# Fitting a nanobody to the helix and strands of a PKD domain protein

How do you cover a greasy patch that has charged and polar groups all around it? That is the problem posed by this site on a PKD domain-containing protein from Flavobacteriaceae. Phenylalanine and leucine side chains share a helical stretch with acidic residues, and β-strands run alongside. Our binder is a nanobody (VHH), numbered sequentially along its chain.

Target sequence: MVIFSCSEDDANSFFDCLGESSVTHIRHEPNSENSLRVELEIEYNGEYSVSRVNWKYGDGNEGTGLTTNHTYSSPGTYKVEATVAINEGGSNCSFTKERSISVE

Starting nanobody: QVQLVESGGGLVQAGGSLRLSCAASGLTFSSYNMGWFRQAPGKEREFVAAISTRGRTNYADSVKGRFTISRDNSKNTQYLQMNSLKPEDTAVYYCAAMDPSLLIINLGDFYWGQGTQVTVSS

All structures and binding effects here are computed predictions, with no measurements behind them. Each candidate makes one substitution in the baseline, the best design up to that point.

## CDR2 and the target helix

The first substitution, R56L, is predicted to help binding. The binder's arginine touches target N12 and hydrogen-bonds to it. Leucine gives up that bond but lies against both N12 and A11, suggesting that a compact nonpolar group suits this part of the helix. R56L joins the baseline.

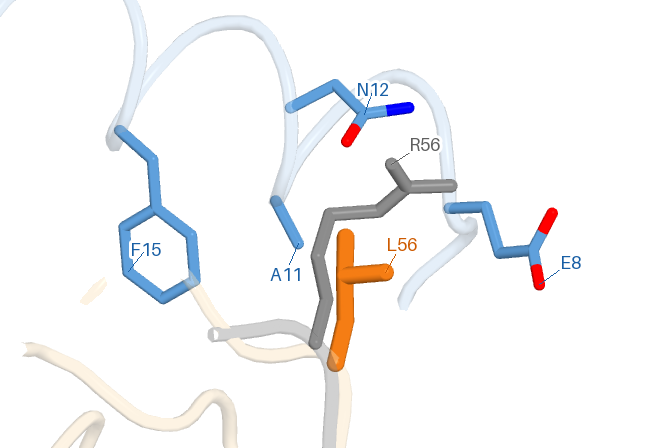
R56L near target E8, A11, N12 and F15, with the old side chain in gray, the new one in orange and target residues in blue. These views use one predicted model apiece and draw its polar contacts as dashes; the description keeps to bonds found in a majority of the models.

With I51Y, the modelled association deteriorates sharply. The binder's isoleucine only grazes target F15, and the tyrosine variant cannot be placed reliably on the target. This position usually points into a nanobody's core, so a large ring may disturb the base of CDR2.

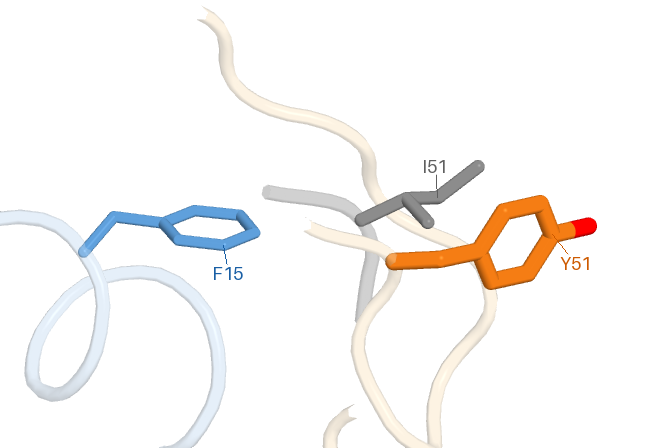
I51Y beside target F15.

Carrying A50V, the predicted complex appears far less stable than the baseline. The binder's alanine sits against target F15, whereas valine yields no trustworthy binding mode. The likely reason is that the ring leaves too little room for a branched side chain.

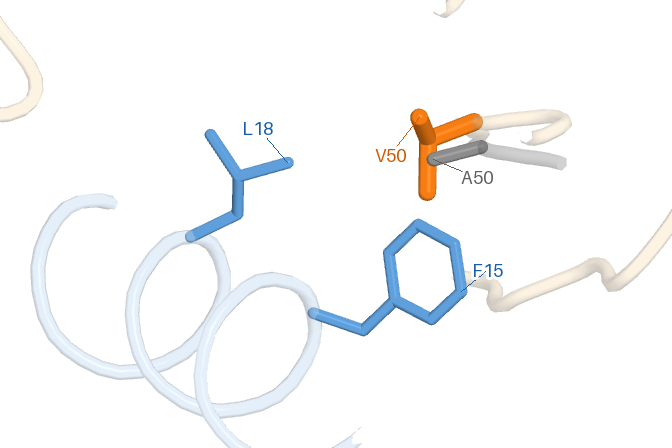
A50V with target F15 and L18.

The binder bearing T57N is predicted to perform much like the baseline. Either side chain only brushes target F15, so this polar swap probably has little to gain or lose. T57 stays.

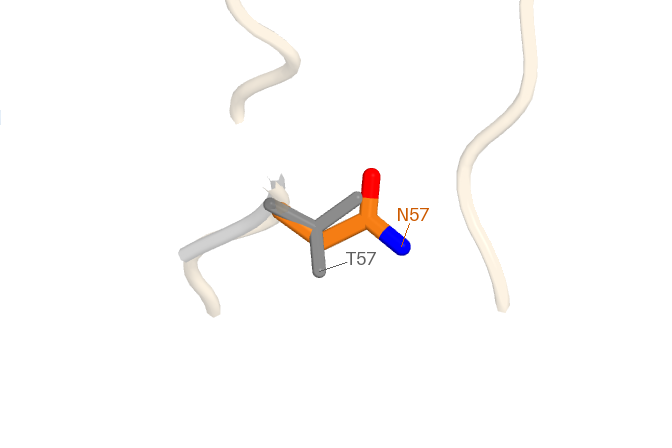
T57N, with no target residue close enough to be drawn.

In a word, the prediction for R54G is "better". Neither arginine nor glycine keeps a steady hold on the target, so the contacts do not explain the gain. Glycine may let CDR2 turn more comfortably. The baseline now carries R56L/R54G.

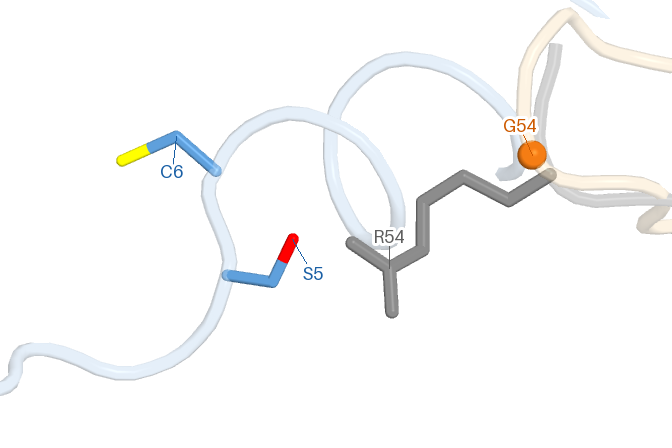
R54G with target S5 and C6.

For N58D, the computed verdict is inconsequential. Asparagine and aspartate are nearly the same shape and both rest against target F15, which may matter more here than charge. The baseline keeps N58.

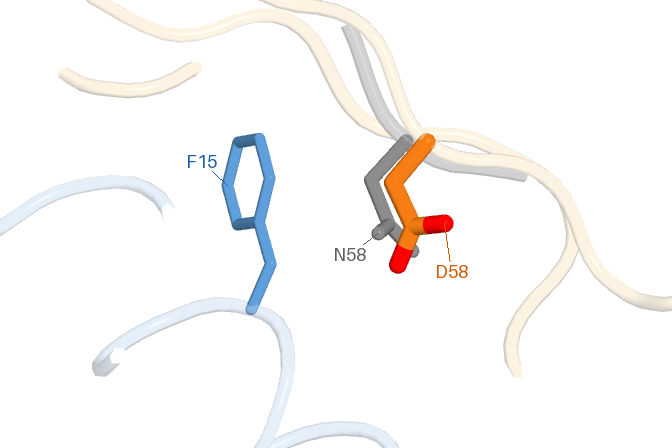
N58D beside target F15.

S52R is expected to hurt binding badly. The binder's small serine nestles against target F15, and with arginine the model finds no convincing complex. The acidic residues nearby might seem inviting for a positive charge, but the long side chain probably does not fit.

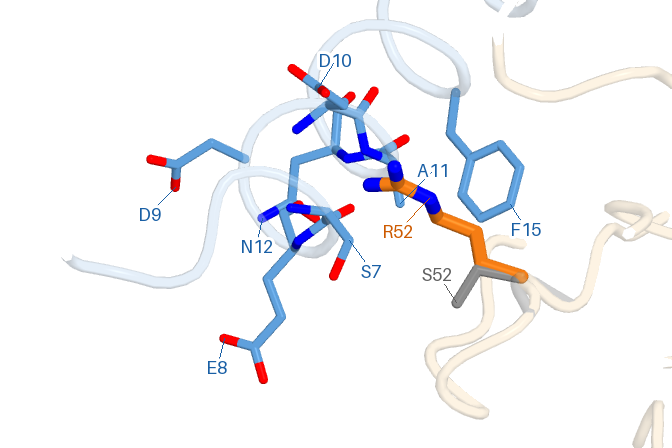
S52R overlaid on the baseline's pose, with target S7, E8, D9, D10, A11, N12 and F15.

With S52D, the predicted association weakens, though less severely. Aspartate still meets target F15, but binder L56 loses touch with target A11. A carboxylate is plausibly unwelcome between an aromatic ring and an acidic stretch. Both results point toward something small and neutral, and S52 remains.

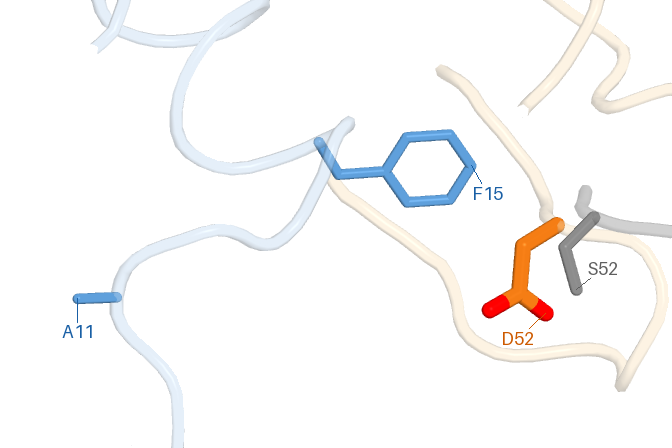
S52D with target A11 and F15.

## CDR3 between helix and strand

Carrying I105Y, the modelled complex appears much less stable. The binder's isoleucine fills a hydrophobic pocket lined by target F14, C17, L18 and F95, while its backbone hydrogen-bonds to the backbone of target S94 and T96. Tyrosine leaves no dependable pose, presumably because its ring overfills the pocket and disrupts that pairing.

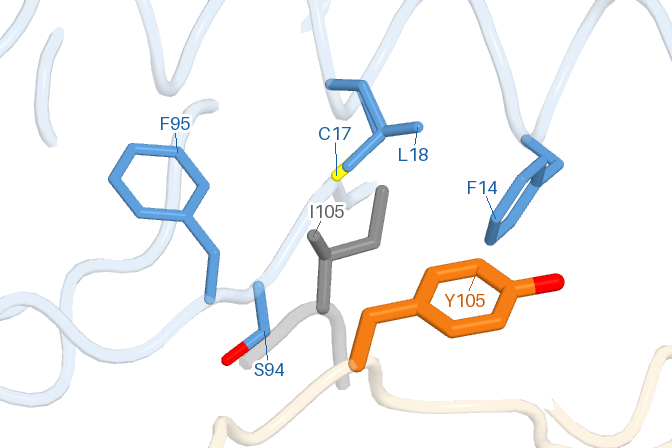
I105Y among target F14, C17, L18, S94 and F95.

The binder bearing I105V is predicted to outperform the baseline by a wide margin. Valine, one carbon smaller, keeps the same pocket partners and backbone hydrogen bonds.

The differences appear elsewhere. In the binder's framework, E44 now leans on target H25 and forms a salt bridge with target K97, and F47 gains a backbone hydrogen bond to target S22. Meanwhile, binder L56 lets go of target A11, and binder M98 of target F14. The smaller side chain may let the nanobody settle at an angle that brings its framework closer. The baseline becomes R56L/R54G/I105V.

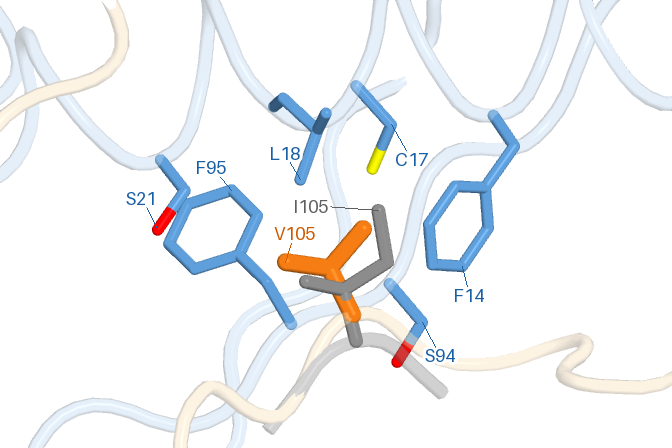
I105V among target F14, C17, L18, S21, S94 and F95.

## Position 54 in CDR2

G54R restores the original arginine, and its predicted effect comes down to "much worse". Glycine skims target E8, while arginine just reaches target S7. Binder L56 and M98 regain target A11 and F14, but the E44 salt bridge, the F47 hydrogen bond and L56's contact with target F15 all disappear.

Glycine is thus favored with either isoleucine or valine at 105. Since position 54 hardly meets the target, it probably acts through loop shape or the seating of the whole binder. G54 stays.

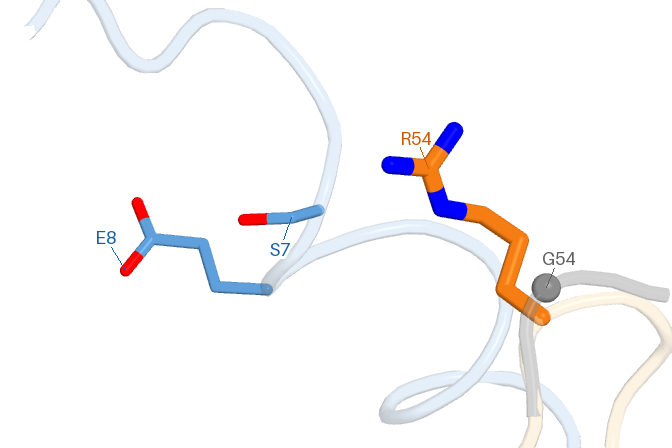
G54R with target S7 and E8.

## The CDR3 pocket and its surroundings

For V105T, the computed verdict is strongly detrimental. Threonine has almost valine's shape, yet no credible complex emerges. It puts a hydroxyl where a methyl faced the pocket of target F14, C17, L18 and F95, and burying that polar group is likely to be costly.

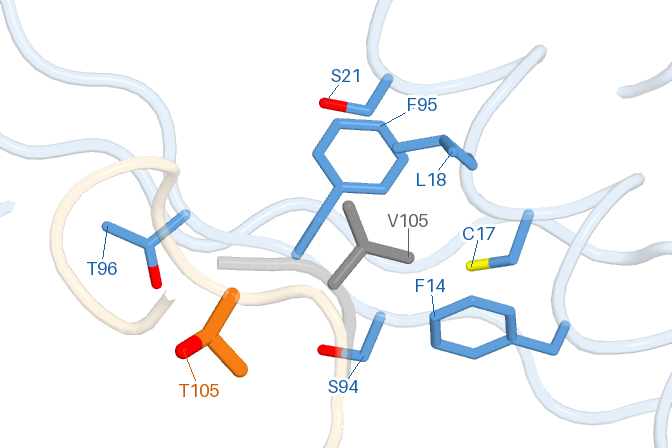
V105T among target F14, C17, L18, S21, S94, F95 and T96.

N106T is predicted to do serious harm to binding. The binder's asparagine lies along target T96, and the threonine variant has no well-defined placement. That contact alone does not explain so large a loss, though branching close to the backbone could distort the neighboring strand pairing.

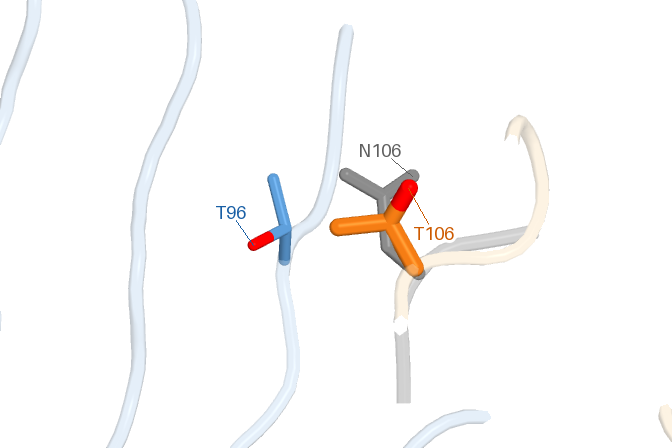
N106T overlaid on the baseline's pose, beside target T96.

With V105H, the modelled association falls off steeply. Valine's pocket contacts and backbone bonds give way to an uncertain pose. Histidine is both bulkier and more polar, combining the suspected drawbacks of tyrosine and threonine. V105 is retained.

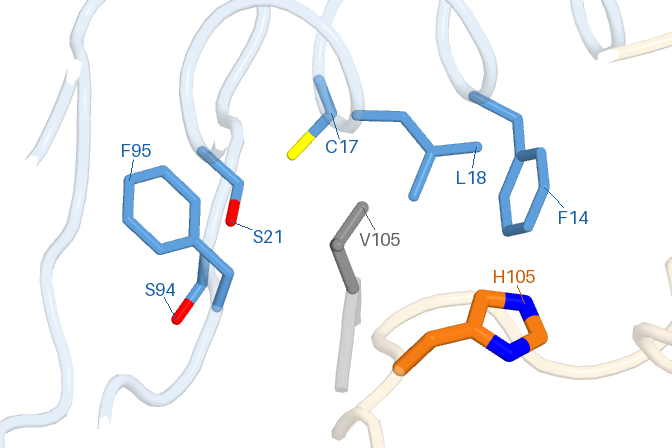
V105H among target F14, C17, L18, S21, S94 and F95.

Carrying F110L, the complex is predicted to be far less stable. The binder's phenylalanine covers target F14 and L18, while the leucine variant cannot be positioned with any certainty. Being hydrophobic is apparently not enough: the broad ring may be needed to span these residues or to brace CDR3.

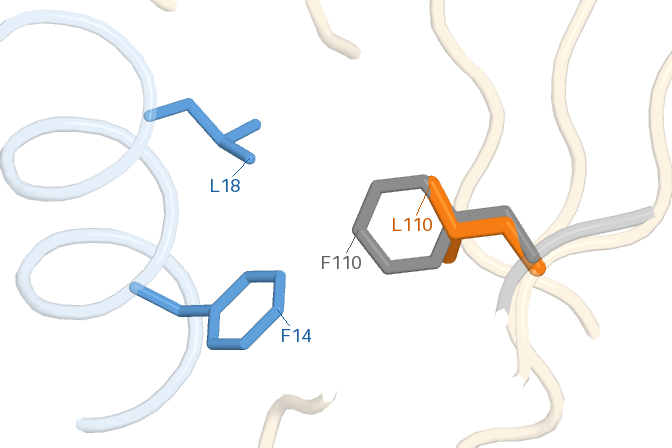
F110L overlaid on the baseline's pose, with target F14 and L18.

## CDR1 against the helix

The binder bearing N33Y is predicted to underperform the baseline substantially. Asparagine touches target F15. Tyrosine keeps that contact, adds target A11 and F14, and hydrogen-bonds to the A11 backbone, while binder M98 regains target F14.

However, binder N58 loses its hydrogen bond to target D16, and binder L102 parts from target F14. The big ring may win its own contacts by nudging the helix out of a better overall fit. N33 stays.

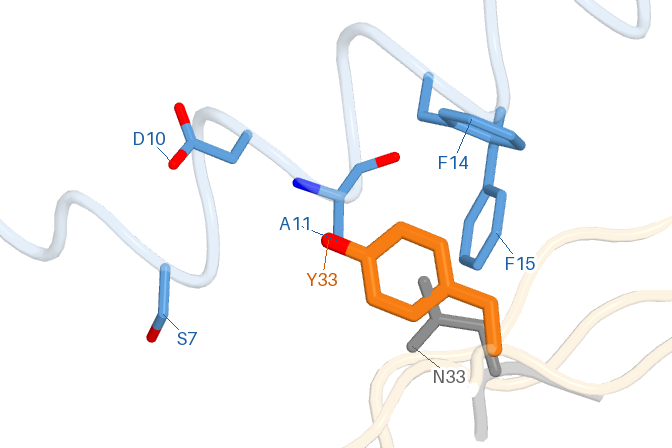
N33Y with target S7, D10, A11, F14 and F15.

## The whole interface

The best design overall is R56L/R54G/I105V. It is predicted to bind far better than the starting nanobody, and its interface is modelled with confidence.

Final nanobody: QVQLVESGGGLVQAGGSLRLSCAASGLTFSSYNMGWFRQAPGKEREFVAAISTGGLTNYADSVKGRFTISRDNSKNTQYLQMNSLKPEDTAVYYCAAMDPSLLIVNLGDFYWGQGTQVTVSS

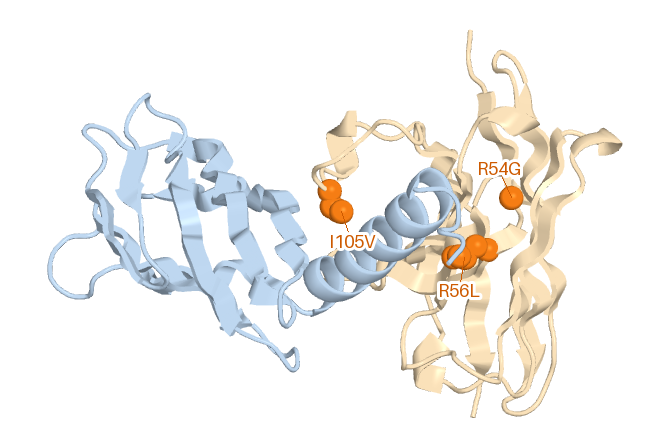
The whole final complex, with the target in pale blue, the binder in pale orange and side chains that differ from the start as orange spheres.

## What this target wants

The predictions favor a small, branched, nonpolar side chain at binder position 105, in the pocket formed by target F14, C17, L18 and F95. Valine does best among those tried, with its backbone paired to target S94 and T96. Binder I104 and N106 flank it along the strand, and an aromatic F110 covers target F14 and L18.

Around target F15, they favor compact binder residues: N33, A50, a neutral S52, and asparagine or aspartate at 58. Leucine is preferred to arginine at 56, glycine to arginine at 54, and isoleucine to tyrosine at 51. Position 57 accepts threonine or asparagine.

The binder's framework also contributes in the model, although no candidate tests it directly. F37 and F47 contact target L18, and the acidic E44 reaches target H25 and K97.

The changes to avoid, according to these predictions, are extra bulk around target F15, charge at binder 52, polar or large groups at 105, threonine at 106 and loss of the ring at 110. A side chain that makes more contacts of its own can still lower the predicted affinity, so judge each substitution by the whole interface.